Fitting a Minibinder to a DUF2218 Domain

A surface that mixes positive charge with aromatic rings poses two chemical problems at once. Its lysines and arginines are well solvated and costly to bury without polar partners, while its phenylalanines call for nonpolar groups of matching shape. The site considered here, on a DUF2218 domain-containing protein from a Solirubrobacterales bacterium, had both features, along with several histidines.

The target sequence was: MTQITSRAEVTTDKPVAYMRQLCKHFGHKVDASFGDDTGYMQFDFGRCDLHANNGTLTLDVSAADAESHVRMERVIGSHLERFGRRDELSVAWQG

The starting design, an 84-residue minibinder, was: SLEERRRLHRLFRRLSPEAADRVLDRPPPPGERPGDTDAADAEVLRELARTDPIAARFLEALEALDAGVPEISAEGLFADLLAQ

All structures and effects on binding were computed, not measured. Each trial applied one or more changes to the working design, meaning the best binder up to that point.

The first trial combined D21Q+L62V. Binder Asp21, in helix 2, formed a salt bridge with target Arg71, while Leu62, in helix 4, grazed target His28. The model predicted impaired binding, and it could not place the variant reliably. Glutamine lacks the charge for a salt bridge, which offered a plausible cause, although the two changes were not separated.

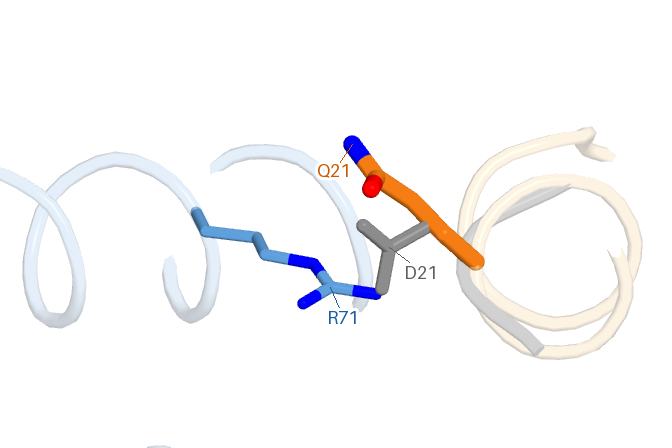
D21Q is shown beside target Arg71, with the old side chain in gray, the new one in orange and the target in blue. In every panel, a dashed line is a polar contact in that particular model; the description keeps to bonds found in a majority of the models.

F12K replaced a phenylalanine in binder helix 1 that rested against target Lys29. Modelled in complex with the target, this variant was seemingly a weaker binder, with no dependable structure. An aromatic ring can lie along the hydrocarbon stem of a lysine, whereas another lysine probably brought repulsion.

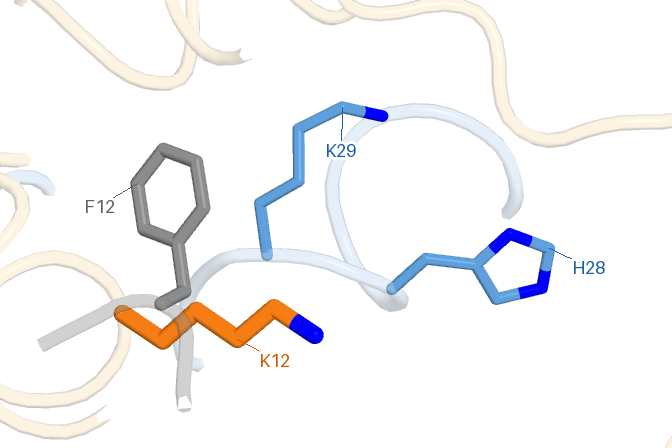
F12K is overlaid on the earlier pose, with target His28 and Lys29.

R5A shortened binder Arg5, which reached from helix 1 to hydrogen-bond with the backbone of target Gly27 and Ala32. With R5A, the binder was expected to bind less tightly. Its placement was uncertain, but a methyl group cannot donate hydrogen bonds, and their loss was the likely cost.

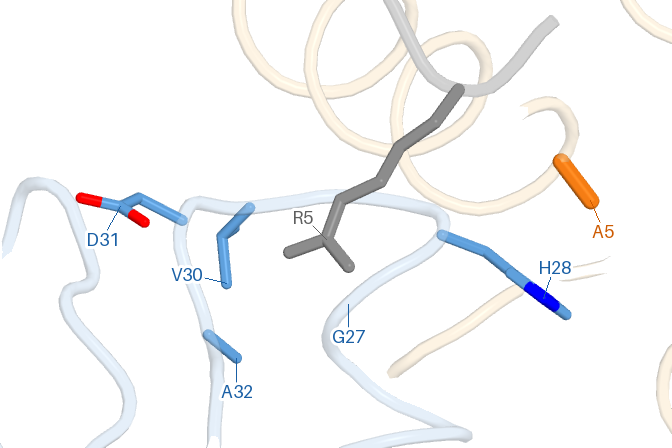
R5A is overlaid on the earlier pose, with target residues including Gly27 and Ala32.

In L8G+A74M, binder Leu8 of helix 1 had only brushed target His28, and Ala74, in a loop, had no persistent contact. The prediction was for impaired binding, without a trustworthy complex. Glycine may have loosened the helix, though an effect of the methionine could not be excluded.

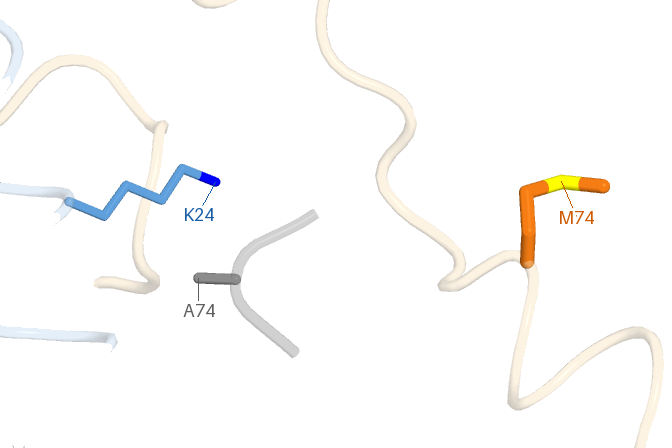
A74M is overlaid on the earlier pose, with target Lys24.

F58V changed a residue of binder helix 4 at the fringe of target His28 and Lys29. The modelled variant appeared to be a weaker binder and had no well-defined position. Such marginal contacts explained little, but the smaller, branched valine may have supported the binder's own fold less well.

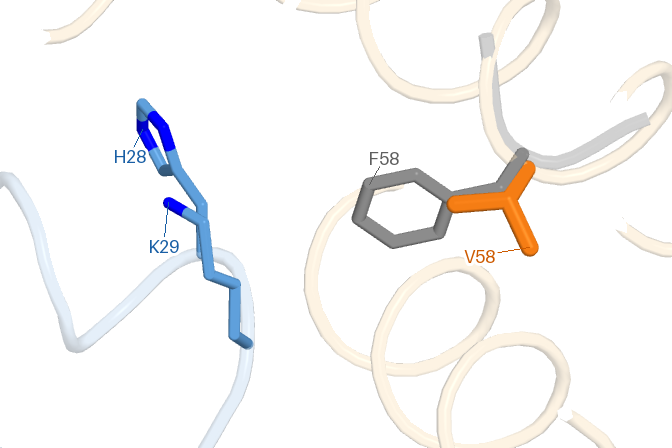
F58V is overlaid on the earlier pose, with target His28 and Lys29.

H9N altered binder His9 in helix 1, which hydrogen-bonded to the backbone of target Gly27 and Val30 and lay against Lys29 and Val30. The binder was expected to hold less tightly, and its new contacts could not be established. Asparagine can also form hydrogen bonds, but it perhaps lacked the reach and flat surface of the ring.

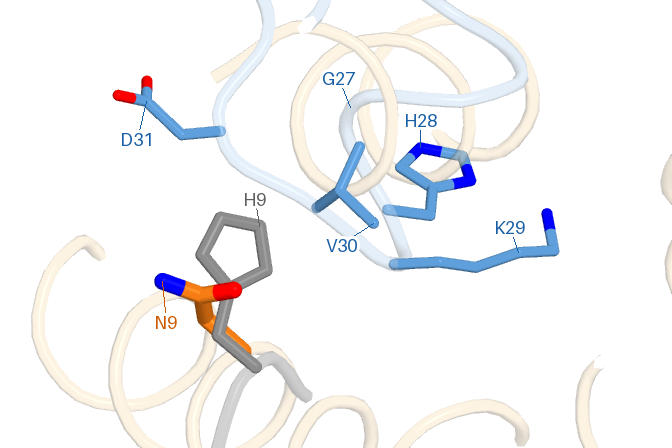
H9N is overlaid on the earlier pose, with target Gly27 through Asp31.

D38P replaced binder Asp38, a helix 3 residue hydrogen-bonded to target His28. The calculation pointed to impaired binding and left the arrangement unresolved. Proline removes the carboxylate and can distort a helix, and either effect might have mattered.

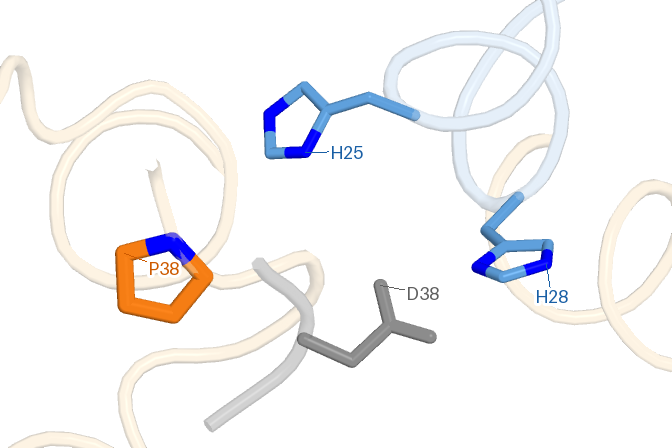
D38P is overlaid on the earlier pose, with target His25 and His28.

D25G+D41E involved two acidic binder residues. Asp25 in helix 2 formed salt bridges with target Arg71 and Arg74, and Asp41 in helix 3 paired with target Lys29. In the model, the variant seemed a weaker binder and could not be confidently positioned. Lost charge, a more flexible helix or an overlong glutamate could each have contributed. The starting sequence remained the working design.

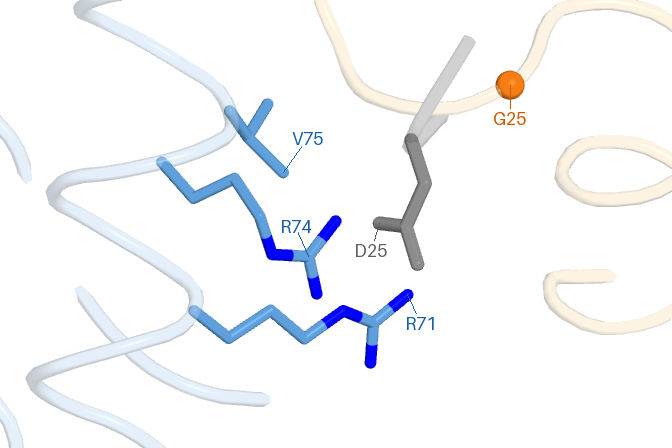
D25G is overlaid on the earlier pose, with target Arg71, Arg74 and Val75.

E63A removed a charge from binder helix 4, at a position with no lasting target contact. With this change, the binder was expected to bind more tightly, and it became the working design. Ala63 made no lasting contact either, but the binder shifted. Its Leu2 met target His28, and its Arg6 hydrogen-bonded to the backbone of target Gly27 and Val30 in place of His9. Binder Arg5 lost its bond to target Ala32. The benefit was presumably indirect, perhaps reflecting alanine's preference for helices.

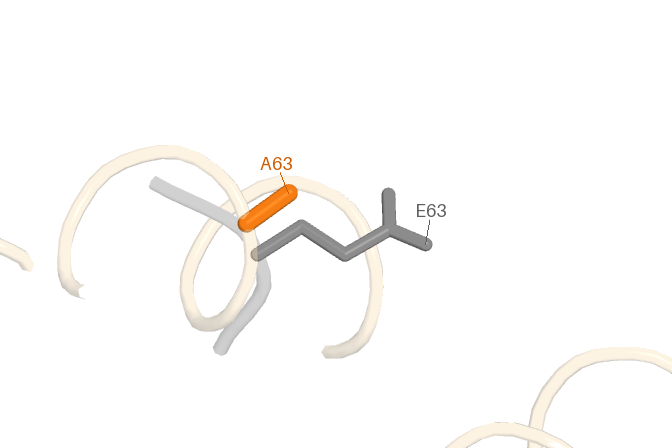
E63A is shown with the old binder laid onto the new pose and no target residue near enough to draw.

L24Q+P27K put polar side chains at two nonpolar binder positions. Leu24 in helix 2 nestled among target Phe26, Lys29, Phe43 and Phe45, while loop residue Pro27 lay against target Ser78, His79 and Arg82. The model predicted severely impaired binding and gave no reliable complex. An amide probably suited the aromatic pocket poorly, and a lysine near target Arg82 may have added repulsion.

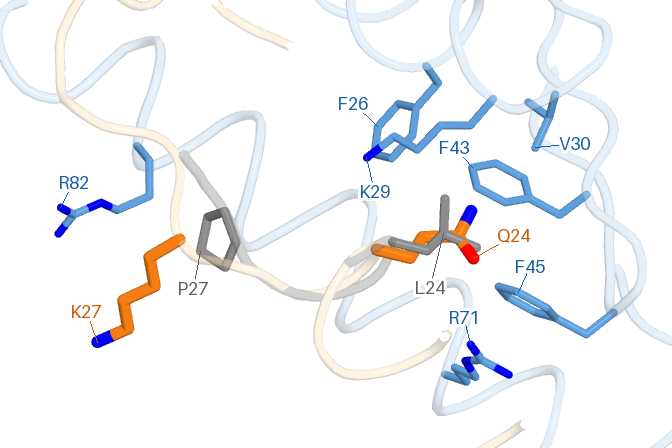
L24Q+P27K is shown with target residues including Phe26, Phe43, Phe45 and Arg82.

In R26K+D41K, binder loop residue Arg26 had hydrogen-bonded through its backbone to target His79, and binder Asp41 had paired with target Lys29. The modelled variant was seemingly a far weaker binder, of uncertain placement. A backbone bond can survive substitution, so the charge reversal facing Lys29 was the likelier cause, though it was not tested alone.

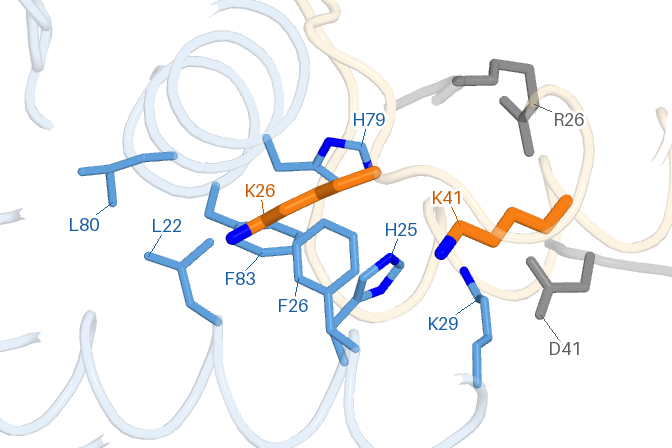
R26K+D41K is overlaid on the earlier pose, with target residues including His25, Lys29 and His79.

R6E+R26Q+P30S changed binder Arg6, which bonded to the backbone of target Gly27, Val30 and Ala32, and binder loop residues Arg26 and Pro30, which contacted target His79 and Arg82 respectively. The variant was expected to bind about as tightly, and it was not adopted. Glu6 made no persistent contact, and Gln26 and Ser30 only skimmed the target. The binder moved, losing contacts that included a salt bridge from its Arg13 to target Asp44. However, its Arg5 now engaged target Asp31 and the Ala32 backbone, and its Leu8 replaced Leu2 against target His28. Neighboring residues had apparently compensated.

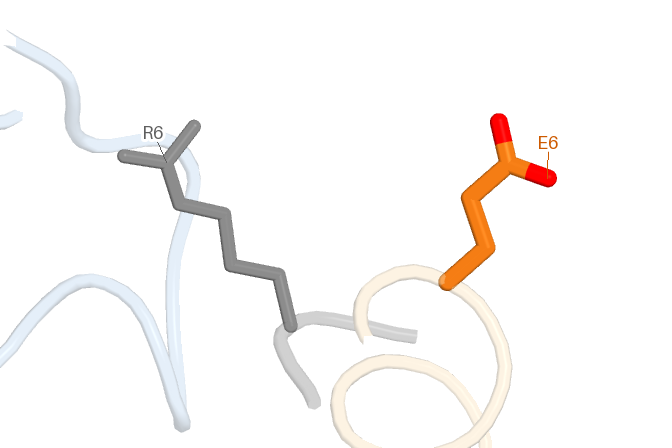
R6E is shown with the old binder laid onto the new pose and no target residue within drawing range.

R6W+H9F+P27Y introduced three aromatic side chains. Binder Arg6 had bonded to the target backbone, His9 had leaned on target Lys29, and Pro27 had met target Ser78, His79 and Arg82. Predicted binding was greatly impaired, and no credible arrangement emerged. Since Arg6 had just been replaced without net cost, crowding by the rings seemed a better explanation than its lost hydrogen bonds alone.

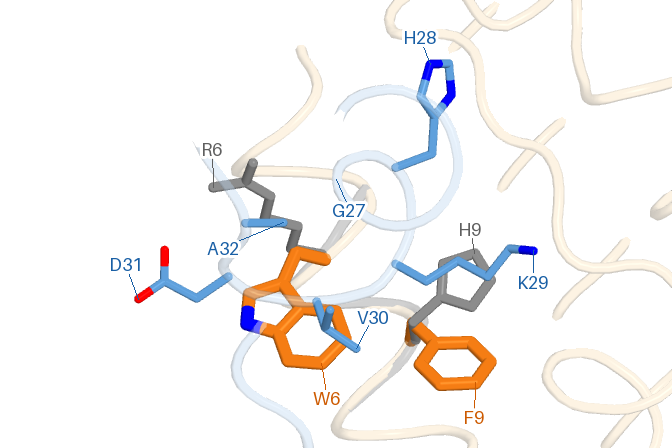
R6W+H9F is overlaid on the earlier pose, with target Gly27 through Ala32.

D25S+P29D removed one binder carboxylate and added another. Asp25 had paired with target Arg71 and Arg74 and touched Val75, while loop residue Pro29 had grazed target Arg82. Modelled with the target, the variant appeared a stronger binder, and both changes were carried forward. Ser25 only brushed target Val75 and His79, and Asp29 stayed at the edge of Arg82. Binder Asp38 settled against target His28, but binder Arg26 approached the like charge of target Lys29, and binder Pro28 and Pro30 lost some packing. These contacts did not readily explain the gain, although Asp29 may have offered longer-range attraction.

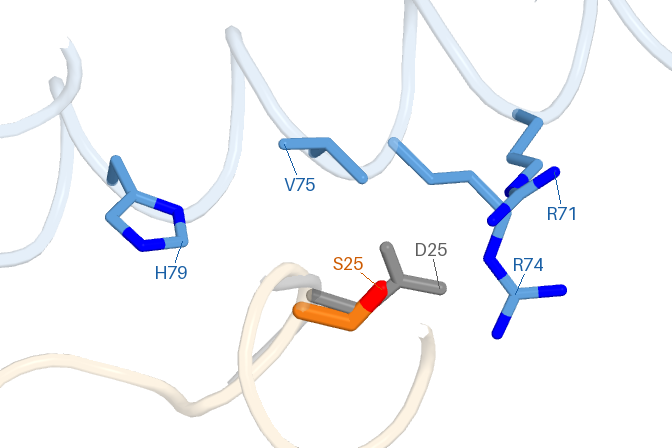
D25S is shown with target Arg71, Arg74, Val75 and His79.

H9Q+P34S replaced two binder rings, His9 against target Lys29 and Pro34, in helix 3, against target Lys24. The binder was expected to bind much less tightly, and its position was unresolved. Flexible polar side chains may have supplied less packing surface and less rigidity, but the share of each change was unknown.

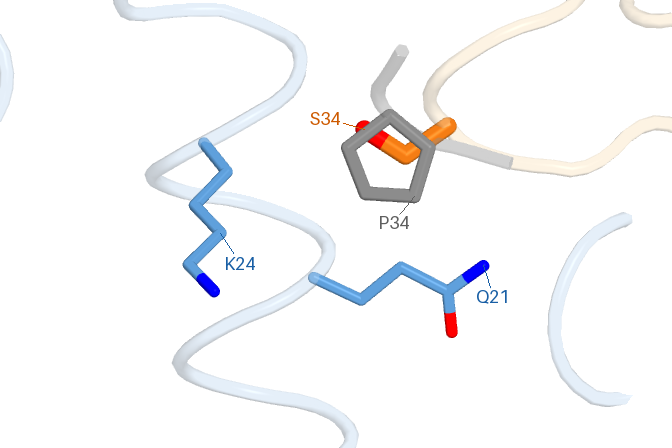
P34S is shown with target Gln21 and Lys24.

S25D+L62F+V69A restored aspartate where binder Ser25 had lightly touched target Val75 and His79. Binder Leu62 and loop residue Val69 had no regular target contact. The model predicted improved binding, and all three changes entered the working design. Asp25 regained its salt bridges to target Arg71 and Arg74, binder Pro27 came against target Arg82, and Phe62 and Ala69 remained outside the interface. Recovering the charge pairs while keeping Asp29 plausibly helped, though the other changes might also have contributed.

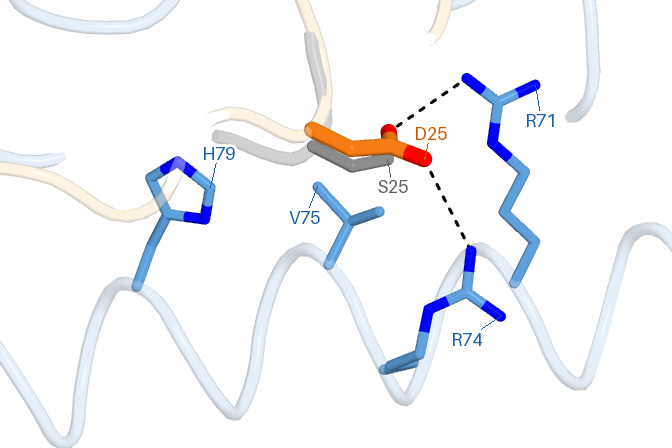
S25D is shown with target Arg71, Arg74, Val75 and His79.

L24F+P28M enlarged binder Leu24 in the target's aromatic pocket and replaced binder loop residue Pro28, which lay against target His79, Arg82 and Phe83. As modelled, the variant seemed a much weaker binder, with no dependable complex. Both changes preserved nonpolar character, so shape was the probable difficulty. The rigid ring may not have fitted, or the loop may have needed its proline.

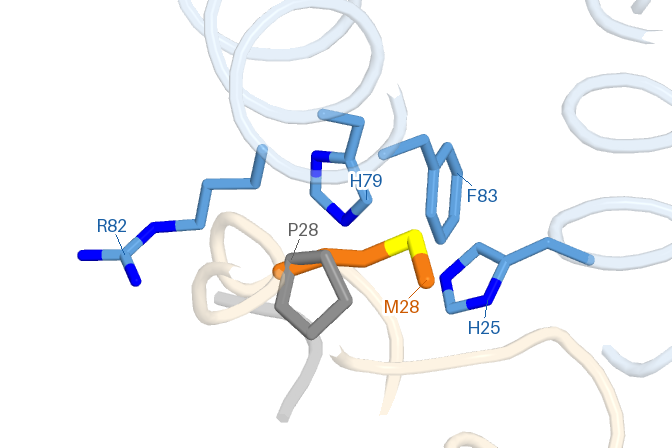
P28M is overlaid on the earlier pose, with target His25, His79, Arg82 and Phe83.

L11A+L77P changed binder Leu11 in helix 1 and Leu77 in a loop, neither of which consistently touched the target. With these changes, the binder was expected to bind more tightly, and both were kept. The new residues also stayed clear of the target, so the contacts left this result unexplained.

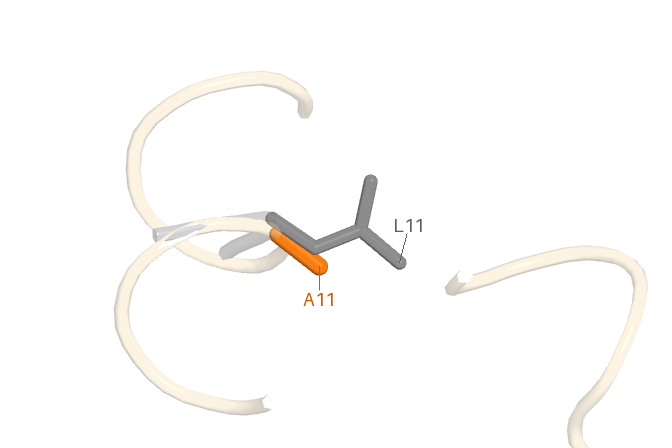
L11A is shown with no target residue close enough to draw.

E3S+L24M paired a change at binder Glu3, a helix 1 residue without sustained target contact, with another substitution of the pocket residue Leu24. The prediction was for improved binding, and the variant became the working design. Ser3 remained off the interface, while Met24 met target Phe26, Lys29, Phe43 and Phe45, as leucine had. Binder Asp41 lost its packing against target Lys29 but kept the salt bridge. Flexible, nonpolar methionine may have suited the rings better than polar glutamine or bulky phenylalanine, although none of these was tried alone.

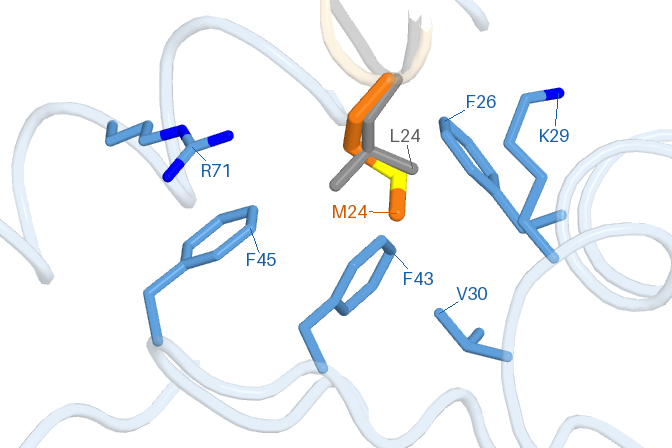
L24M is shown with target residues including Phe26, Lys29, Phe43 and Phe45.

That variant was the best overall, with a confidently modelled interface and far better predicted binding than the start. It carried E3S+L11A+L24M+P29D+L62F+E63A+V69A+L77P.

Its sequence was: SLSERRRLHRAFRRLSPEAADRVMDRPPDPGERPGDTDAADAEVLRELARTDPIAARFLEAFAALDAGAPEISAEGPFADLLAQ

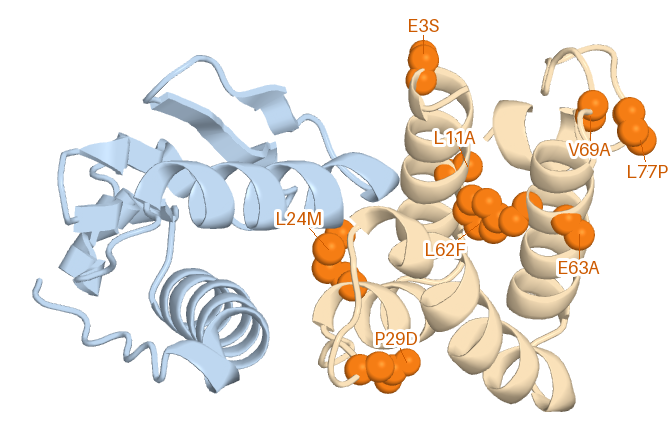
The whole final complex is shown with the target in pale blue, the binder in pale orange and side chains that differ from the start as orange spheres.

Taken together, the predictions favored an adaptable nonpolar side chain at binder position 24, among target Phe26, Phe43 and Phe45, with acidic partners for the surrounding positive charges. Binder Asp21 and Asp25 faced target Arg71, with Asp25 also reaching Arg74, while binder Asp41 paired with target Lys29 and binder Asp38 bonded to target His28. Asp25 was dispensable in one combination that added Asp29.

The predictions also favored a helix 1 arginine, at binder position 5 or 6, able to reach the target backbone between Gly27 and Ala32. Binder His9 lay beside target Lys29, binder Arg13 paired with target Asp44, and compact prolines at binder positions 27, 28 and 34 covered target Arg82, Phe83 and Lys24. Variants fared poorly when they added positive charge near target Lys29, put polar or bulky aromatic residues in the pocket, replaced His9 or those prolines, or introduced glycine or proline into interface helices, though much of this evidence came from combined changes. Several predicted gains involved residues that made no lasting target contact, so the model rewarded preserving this interface chemistry while adjusting the scaffold behind it.